Biochemist: What are we starting from?

Structural biologist: The target is a DUF86 domain-containing protein from Acetobacteraceae: MGRRGTRERLEDIRAAAEDALAFAGELDEAAFAVLAETDRRTYRALKNALAEIGEAVKLLPPDLLGRHPGVDWRGWAGLRDLVSHQYFSLELPRLRPAVADELPFLLAAVRAELGDATHEA

The binder is a nanobody (VHH) with this starting sequence: QVQLVETGGGLVQPGGSLRLSCAASGFNINDRYMGWARQVPGKGLEWVSYIKTFFNIEYQDSVKGRFTISRDNAKSTVYLQMNSLKPEDTAVYYCATSEADDDDDFEPDSWGQGTQVTVSS

The predicted pose of the binder on its target:
């Protein structure tokens, strides 16, 4: 098997972003902030999903990124390093806007590049 | 080429609120660090807040909990929501930007013209 293509990376990002929304997208600010204490399973799943997004975004071609200037690609690429932080659970309040506000922009861009115009969640 | 235009300043009573806007042109605001500094009468220029990515935001201690920086990538605009304003917040507020490197303090290389905020009875 050769190396992974851009399409496979986009599919990985879509799946991880949809997972992140499913895991934490309906949580209000207070519930999100204490997730590591109240639901460690979901916390670890969210952490992994964010790491997967960050890793895959780092491998996307620059021309693709340039087609979607409304996405904070630098921010998404940096999530791998953030989730590796020793005290990541303390960073959760900073990440609530990522899930609430930034994921829709990421998903719209990824779905457009994959050709998924129907927005089937 | 880089241009930053601040609006939203004015006269407000202590305890009041203002929202500053910074319209950026000539670059993609996701590719740079964006921030606010202020020139307090009789004192030097001091930083207020800056945003590196959607999850990496810093505030000067004296404004934490009262001021909120945000951005709207689609409008190429950075905001500073200023609540619970005090006479000590009276200053000319400048939007500023710097290159996005991984490790350094916010060291702006481009500045707006400034907008006056006056907090007085």
């Amino acid at each position: 098997m050769g190396r992974r293509g851009t399409r496979e990376r986009l599919e990985d990002i879509r799946a991880a972003a949809e997972d992140a929304l499913a895991f934490a997208g309906e949580l209000d600010e207070a519930a999100f902030a204490v997730l590591a204490e109240t639901d460690r399973r979901t916390y670890r799943a969210l952490k992994n999903a964010l790491a997967e997004i960050g890793e895959a975004v780092k491998l996307l071609p620059p021309d693709l990124l340039g087609r979607h200037p409304g996405v904070d690609w630098r921010g998404w690429a940096g999530l791998r390093d953030l989730v590796s932080h020793q005290y990541f659970s303390l960073e959760l309040p900073r990440l609530r806007p990522a899930v609430a506000d930034e994921l829709p922009f990421l998903l719209a861009a990824v779905r457009a590049e994959l050709g998924d115009a129907t927005h089937e969640a | 080429q880089v241009q930053l235009v601040e609006t939203g300043g004015g006269l407000v009573q202590p305890g009041g609120s203002l929202r500053l806007s910074c319209a950026a042109s000539g670059f993609n605001i996701n590719d740079r660090y964006m921030g606010w500094a202020r020139q307090v009468p009789g004192k030097g220029l001091e930083w207020v807040s800056y945003i590196k990515t959607f999850f990496n935001i810093e505030y000067q201690d004296s404004v934490k909990g009262r001021f909120t920086i945000s951005r709207d990538n689609a409008k190429s605009t950075v905001y500073l929501q200023m609540n619970s304003l005090k006479p000590e917040d009276t200053a000319v507020y400048y939007c500023a930007t710097s290159e996005a490197d991984d490790d350094d303090d916010f060291e702006p290389d481009s500045w707006g013209q400034g907008t006056q905020v006056t907090v007085s009875s």

Residues are numbered sequentially along each chain, not by an antibody scheme. All the structures and outcomes here come from a prediction model, and real binding may differ.

Biochemist: Where does the nanobody sit?

Structural biologist: Its CDR1 meets a target loop running from P69 to D72. CDR2 lies on the adjoining helical surface, which includes target G75, W76, L79, L82 and L95. From the binder's framework, R71 forms a salt bridge with target D72, while A100 in CDR3 touches target R74. This design is our initial baseline, and a mutant replaces it only by improving on it.

Biochemist: Is the binder mutant F54→L better than the baseline, worse, or the same?

Structural biologist: Far worse, by prediction. F54, in CDR2, rests against target D72, G75, W76, L79, A98 and E102, and its backbone hydrogen-bonds to D72. With leucine, the model finds no reliable placement for the nanobody. Leucine is still hydrophobic, so I infer that this spot needs the size or flat shape of the ring.

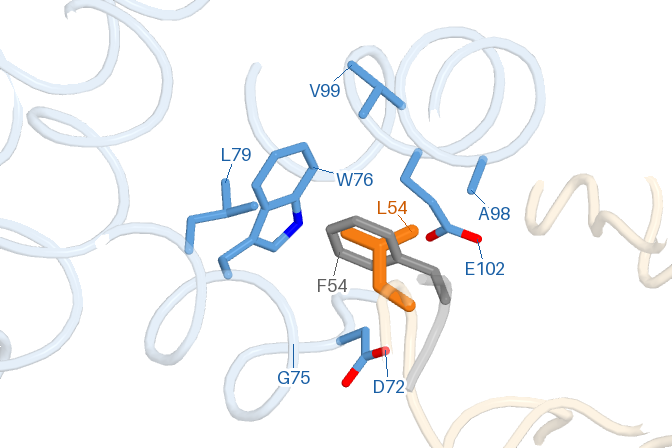
The F54→L mutation among target D72, G75, W76, L79, A98, V99 and E102, with the old side chain in gray, the new one in orange and target residues in blue. Throughout, dashed lines are the polar contacts of just the one model drawn; the text follows the consensus of the predictions, so the two can differ.

Biochemist: Is D102→N in the binder's CDR3 a gain or a loss?

Structural biologist: Seemingly neither; the prediction is a wash. Neither the aspartate nor the asparagine keeps up any contact with the target. The mutation removes a charge while preserving size, which suggests that this charge contributes little. D102 stays.

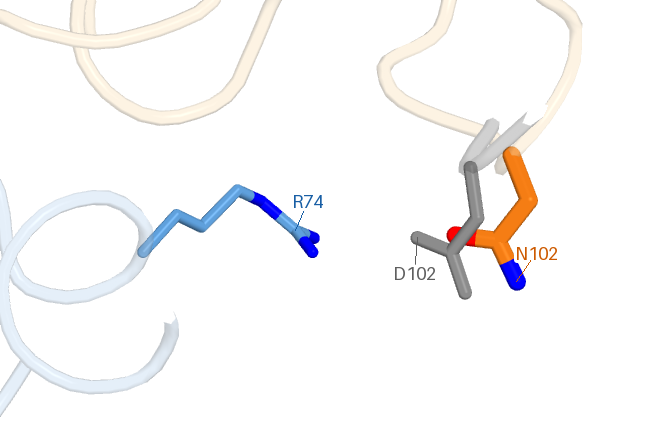
The D102→N mutation, shown with target R74.

Biochemist: Is binding worse or better with D102→W?

Structural biologist: It is predicted to be worse. The binding pose becomes uncertain, and since D102 has no lasting contact to lose, the contacts don't explain why. Perhaps the bulky indole disturbs CDR3 in a way that the small asparagine does not.

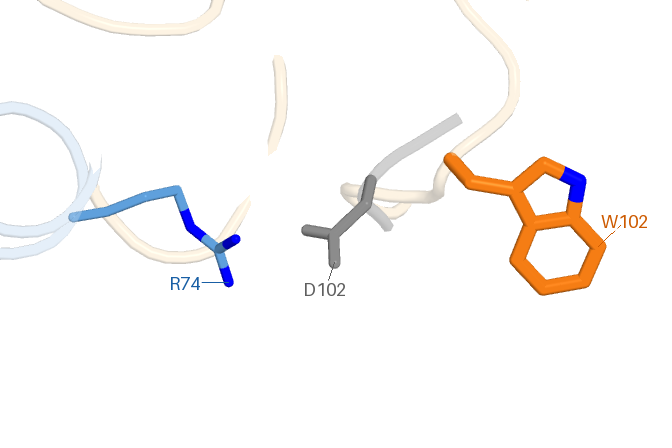
The D102→W mutation, shown with target R74.

Biochemist: Is F54→I worth synthesizing if I want tighter binding?

Structural biologist: No, it is expected to bind far more weakly. As with leucine, no dependable pose emerges. Isoleucine branches closer to the backbone, but presumably neither aliphatic shape can cover the surface that the ring spans between target G75, W76, L79 and A98.

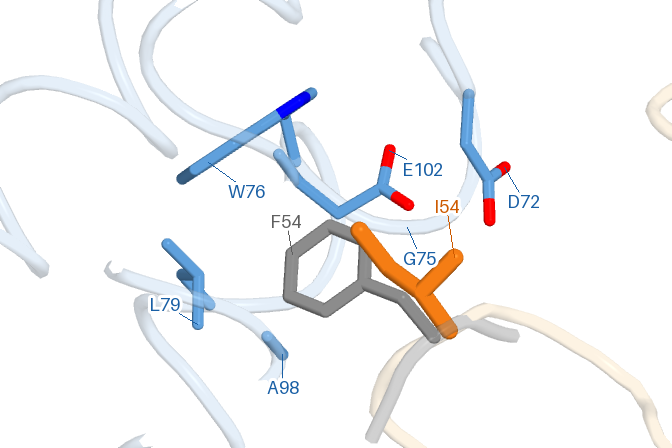
The F54→I mutation among target D72, G75, W76, L79, A98 and E102.

Biochemist: Describe how the CDR2 mutant T53→N binds compared with the baseline.

Structural biologist: It is modelled to bind about as the baseline does. The binder's threonine touches target R74 and G75, whereas asparagine touches only G75. That contact with R74 appears to be worth little, and either small polar residue serves. We keep T53.

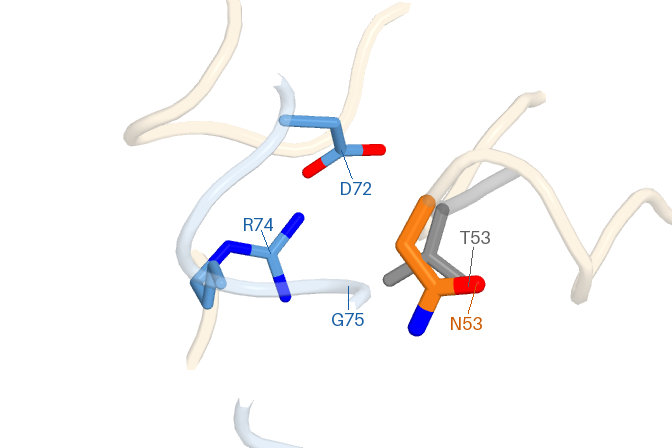
The T53→N mutation beside target D72, R74 and G75.

Biochemist: Would F55→G, also in CDR2, help or hurt the interaction?

Structural biologist: It would hurt badly, the model predicts. The binder's F55 lies across target G75 and G78 and reaches L79, L82 and L95. Glycines on a helix leave a shallow hollow where a ring can approach the backbone, here with leucines alongside. Removing the binder's side chain probably leaves that patch uncovered, and no convincing pose remains.

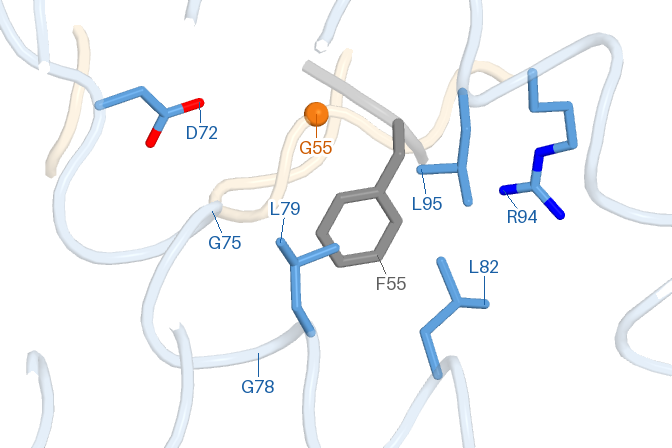
The F55→G mutant laid onto the baseline's pose, with target D72, G75, G78, L79, L82, R94 and L95.

Biochemist: Does F55→R come out better, worse, or the same?

Structural biologist: Far worse in the prediction, again without a trustworthy pose. Arginine has ample length, but it brings a positive charge to a patch of target leucines and glycines, with target R94 nearby. My reading is that size only helps here when the side chain is largely nonpolar.

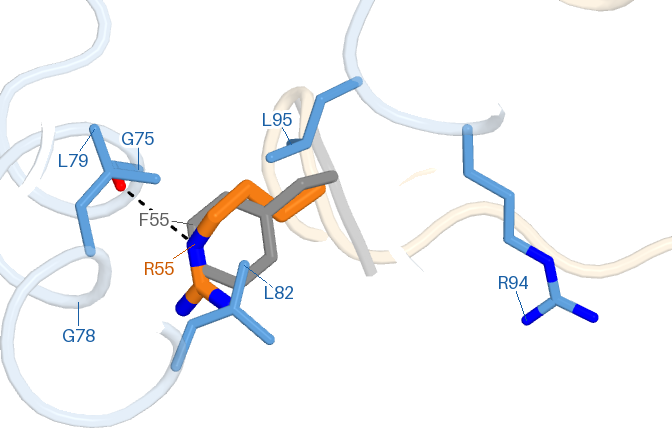
The F55→R mutation among target G75, G78, L79, L82, R94 and L95.

Biochemist: And F55→V, a gain or a loss?

Structural biologist: Seemingly a loss in predicted binding, though milder than with glycine or arginine. Valine still touches target G75, L79, L82 and L95, but misses G78. Other contacts shift too. The binder's F54 trades target L79 for V99, its A100 leaves target R74, and the backbone of its N30 gains a hydrogen bond to R74. Valine seems to offer suitable chemistry with too little surface.

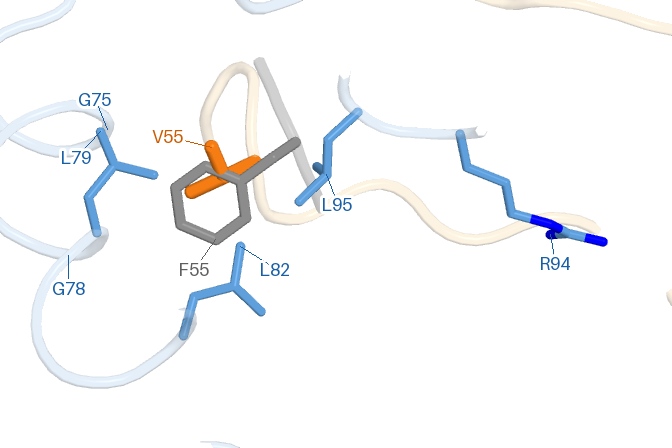
The F55→V mutation among target G75, G78, L79, L82, R94 and L95.

Biochemist: In CDR1, is binding worse or better with N30→F?

Structural biologist: Better, as computed, and this mutant becomes the baseline. The binder's asparagine hydrogen-bonds to the backbone of target P69 and V71 and touches D72. Phenylalanine gives up those bonds, but lies along target G70, V71 and D72, while its own backbone hydrogen-bonds to target R74. Exposed hydrogen bonds compete with water, so covering the loop with a ring may be worth more.

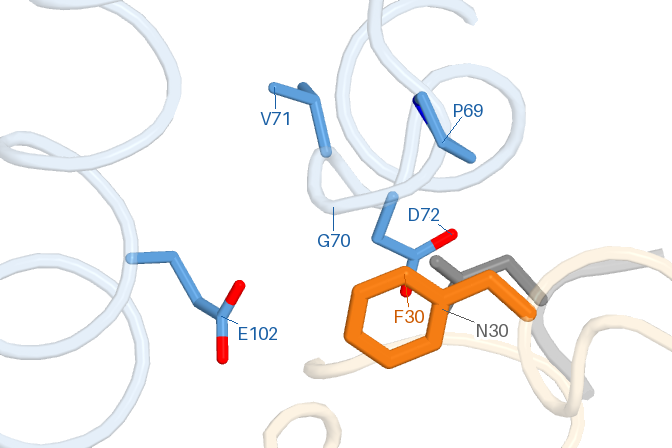
The N30→F mutation beside target P69, G70, V71, D72 and E102.

Biochemist: From that baseline, is F30→D worth making for tighter binding?

Structural biologist: No, it is predicted to bind far worse, and the model cannot settle on a pose. The ring that covers the target loop is gone, and a negative charge arrives near target D72 and E102. Repulsion could explain why aspartate fares so poorly where the similarly sized asparagine is tolerated.

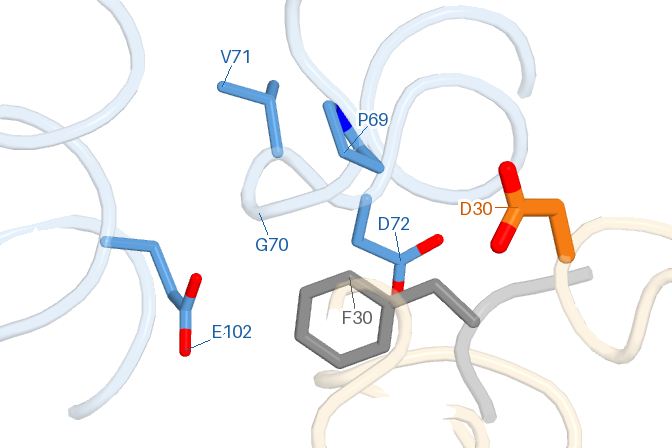
The F30→D mutation beside target P69, G70, V71, D72 and E102.

Biochemist: How does F30→T bind compared with the baseline?

Structural biologist: More weakly, according to the model. Threonine keeps the contact with target D72 and the backbone hydrogen bond to R74, but loses G70 and V71. The binder's F55 also slips off target L95. Since the bond to R74 survives, the advantage of phenylalanine probably lies in how much of the loop it covers. F30 stays.

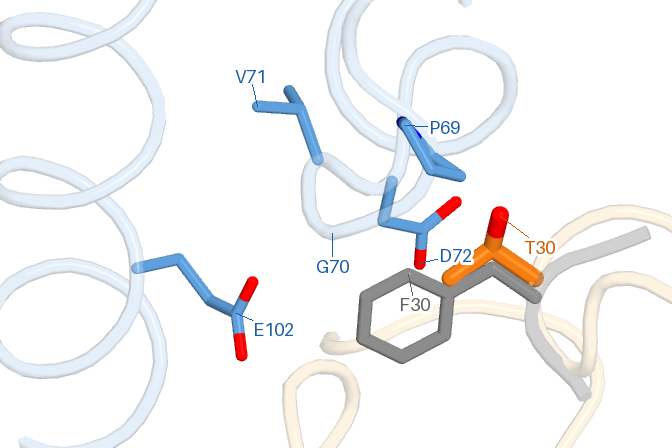
The F30→T mutation beside target P69, G70, V71, D72 and E102.

Biochemist: Would N28→L, nearby in CDR1, help or hurt?

Structural biologist: Neither, really; predicted binding is about unchanged. In the baseline, N28 touches target P69 and hydrogen-bonds to its backbone, whereas leucine only grazes target G66 and P69. Meanwhile the binder's F30 moves onto target L65, P69 and W73, losing G70, V71 and its bond to R74. The gains and losses may cancel, and we keep N28.

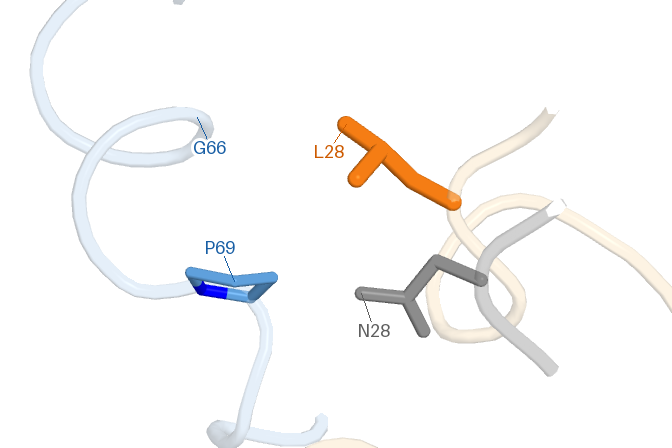
The N28→L mutation near target G66 and P69.

Biochemist: Is F54→K better than the baseline, worse, or the same?

Structural biologist: Predicted to be far worse, with no credible pose. Lysine might in principle pair with target D72 or E102, but the ring it replaces also contacts W76, L79, A98 and, in this baseline, V99. A flexible, charged chain is probably a poor filling for that largely nonpolar pocket. Together with leucine and isoleucine, it points to a need for the ring.

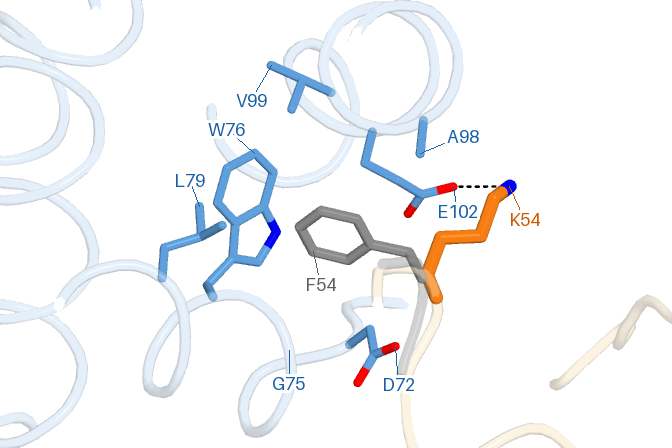
The F54→K mutation among target D72, G75, W76, L79, A98, V99 and E102.

Biochemist: Do you see F55→W as a gain or a loss?

Structural biologist: Seemingly a gain in modelled binding, so it joins F30 in the baseline. Tryptophan keeps the contacts with target G75, G78, L79, L82 and L95 and adds R94. Its indole NH donates a hydrogen bond to the backbone of G75, which phenylalanine cannot do, and its own backbone bonds to R94. A broader ring with one well-placed donor appears to suit this patch. In the binder's framework, N73 gains a hydrogen bond to the backbone of target P69, while R71 comes close to target R74, a potentially unfavorable meeting of like charges.

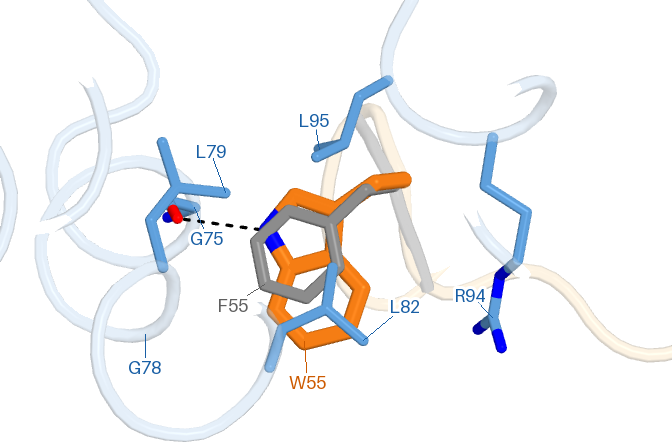
The F55→W mutation among target G75, G78, L79, L82, R94 and L95.

Biochemist: Is binding worse or better with I57→F in CDR2?

Structural biologist: Better, the prediction says, and it is carried into the baseline. The binder's isoleucine only brushes target R94. Phenylalanine rests against it and also hydrogen-bonds to it through the backbone. Aromatic faces pair well with arginine's flat, charged end, which may account for the gain. The binder's R71 also no longer crowds target R74, and that could contribute.

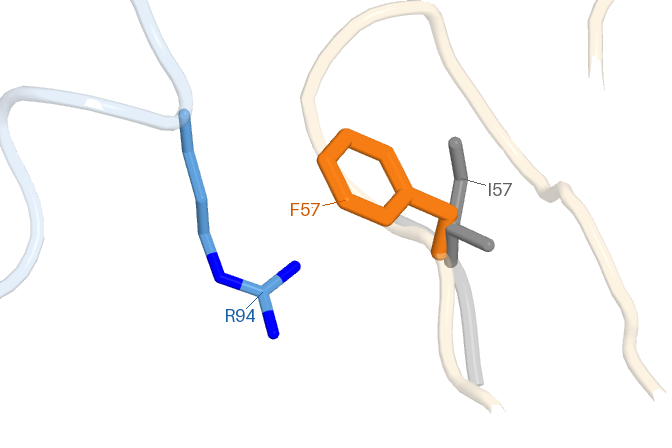
The I57→F mutation beside target R94.

Biochemist: Would F57→Y be worth synthesizing for tighter binding?

Structural biologist: Probably not; predicted binding looks unchanged. Tyrosine lies against target R94 as phenylalanine does and keeps the backbone hydrogen bond. Its hydroxyl finds no new partner, so the shared ring is likely what matters. F57 stays.

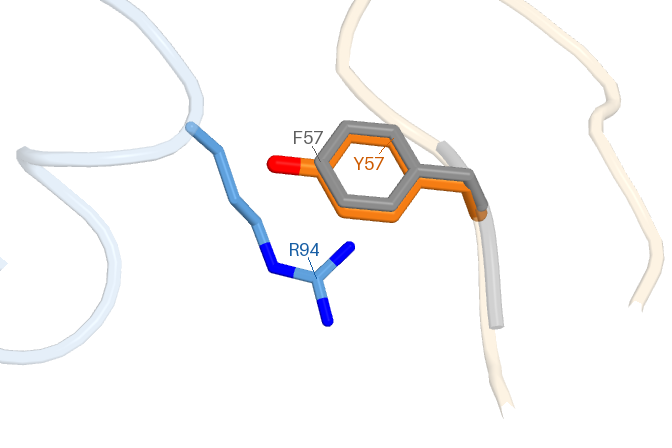
The F57→Y mutation beside target R94.

Biochemist: Which design is best overall?

Structural biologist: The one carrying N30→F, F55→W and I57→F. It is predicted to bind far better than the starting design, with a confidently modelled interface. Its sequence is: QVQLVETGGGLVQPGGSLRLSCAASGFNIFDRYMGWARQVPGKGLEWVSYIKTFWNFEYQDSVKGRFTISRDNAKSTVYLQMNSLKPEDTAVYYCATSEADDDDDFEPDSWGQGTQVTVSS

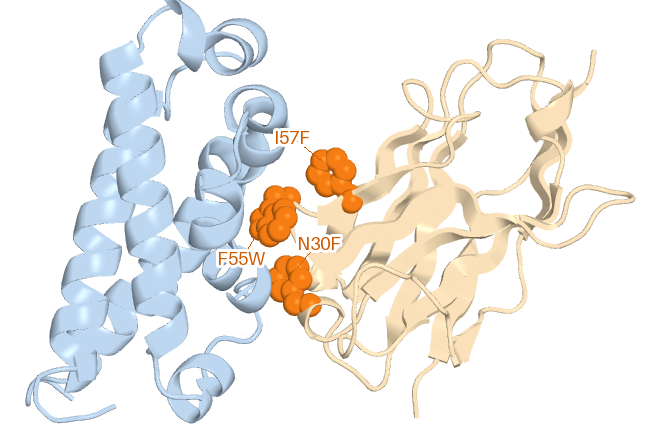
The whole final complex, with the target in pale blue, the binder in pale orange and the side chains that differ from the start as orange spheres.

Biochemist: So what does this target want from a binder?

Structural biologist: The predictions favor aromatic rings, with binder positions 54 and 55 at the core. At 54 they favor phenylalanine, seated against target W76, L79 and A98. At 55 they favor tryptophan, which covers the target's glycine and leucine patch and bonds to the backbone of G75. On the flanks, they favor phenylalanine at 30 along the target loop, and phenylalanine or tyrosine at 57 against target R94.

Polar contacts surround these rings, including salt bridges from binder R71 to target D72 and from binder E58 to target R94, though no mutant tests either pair. Binder positions 28, 53 and 102 each accept a substitution without predicted benefit. The predictions argue against smaller or charged side chains at 54 and 55, a small polar residue or especially an acid at 30, and the bulk of tryptophan at 102.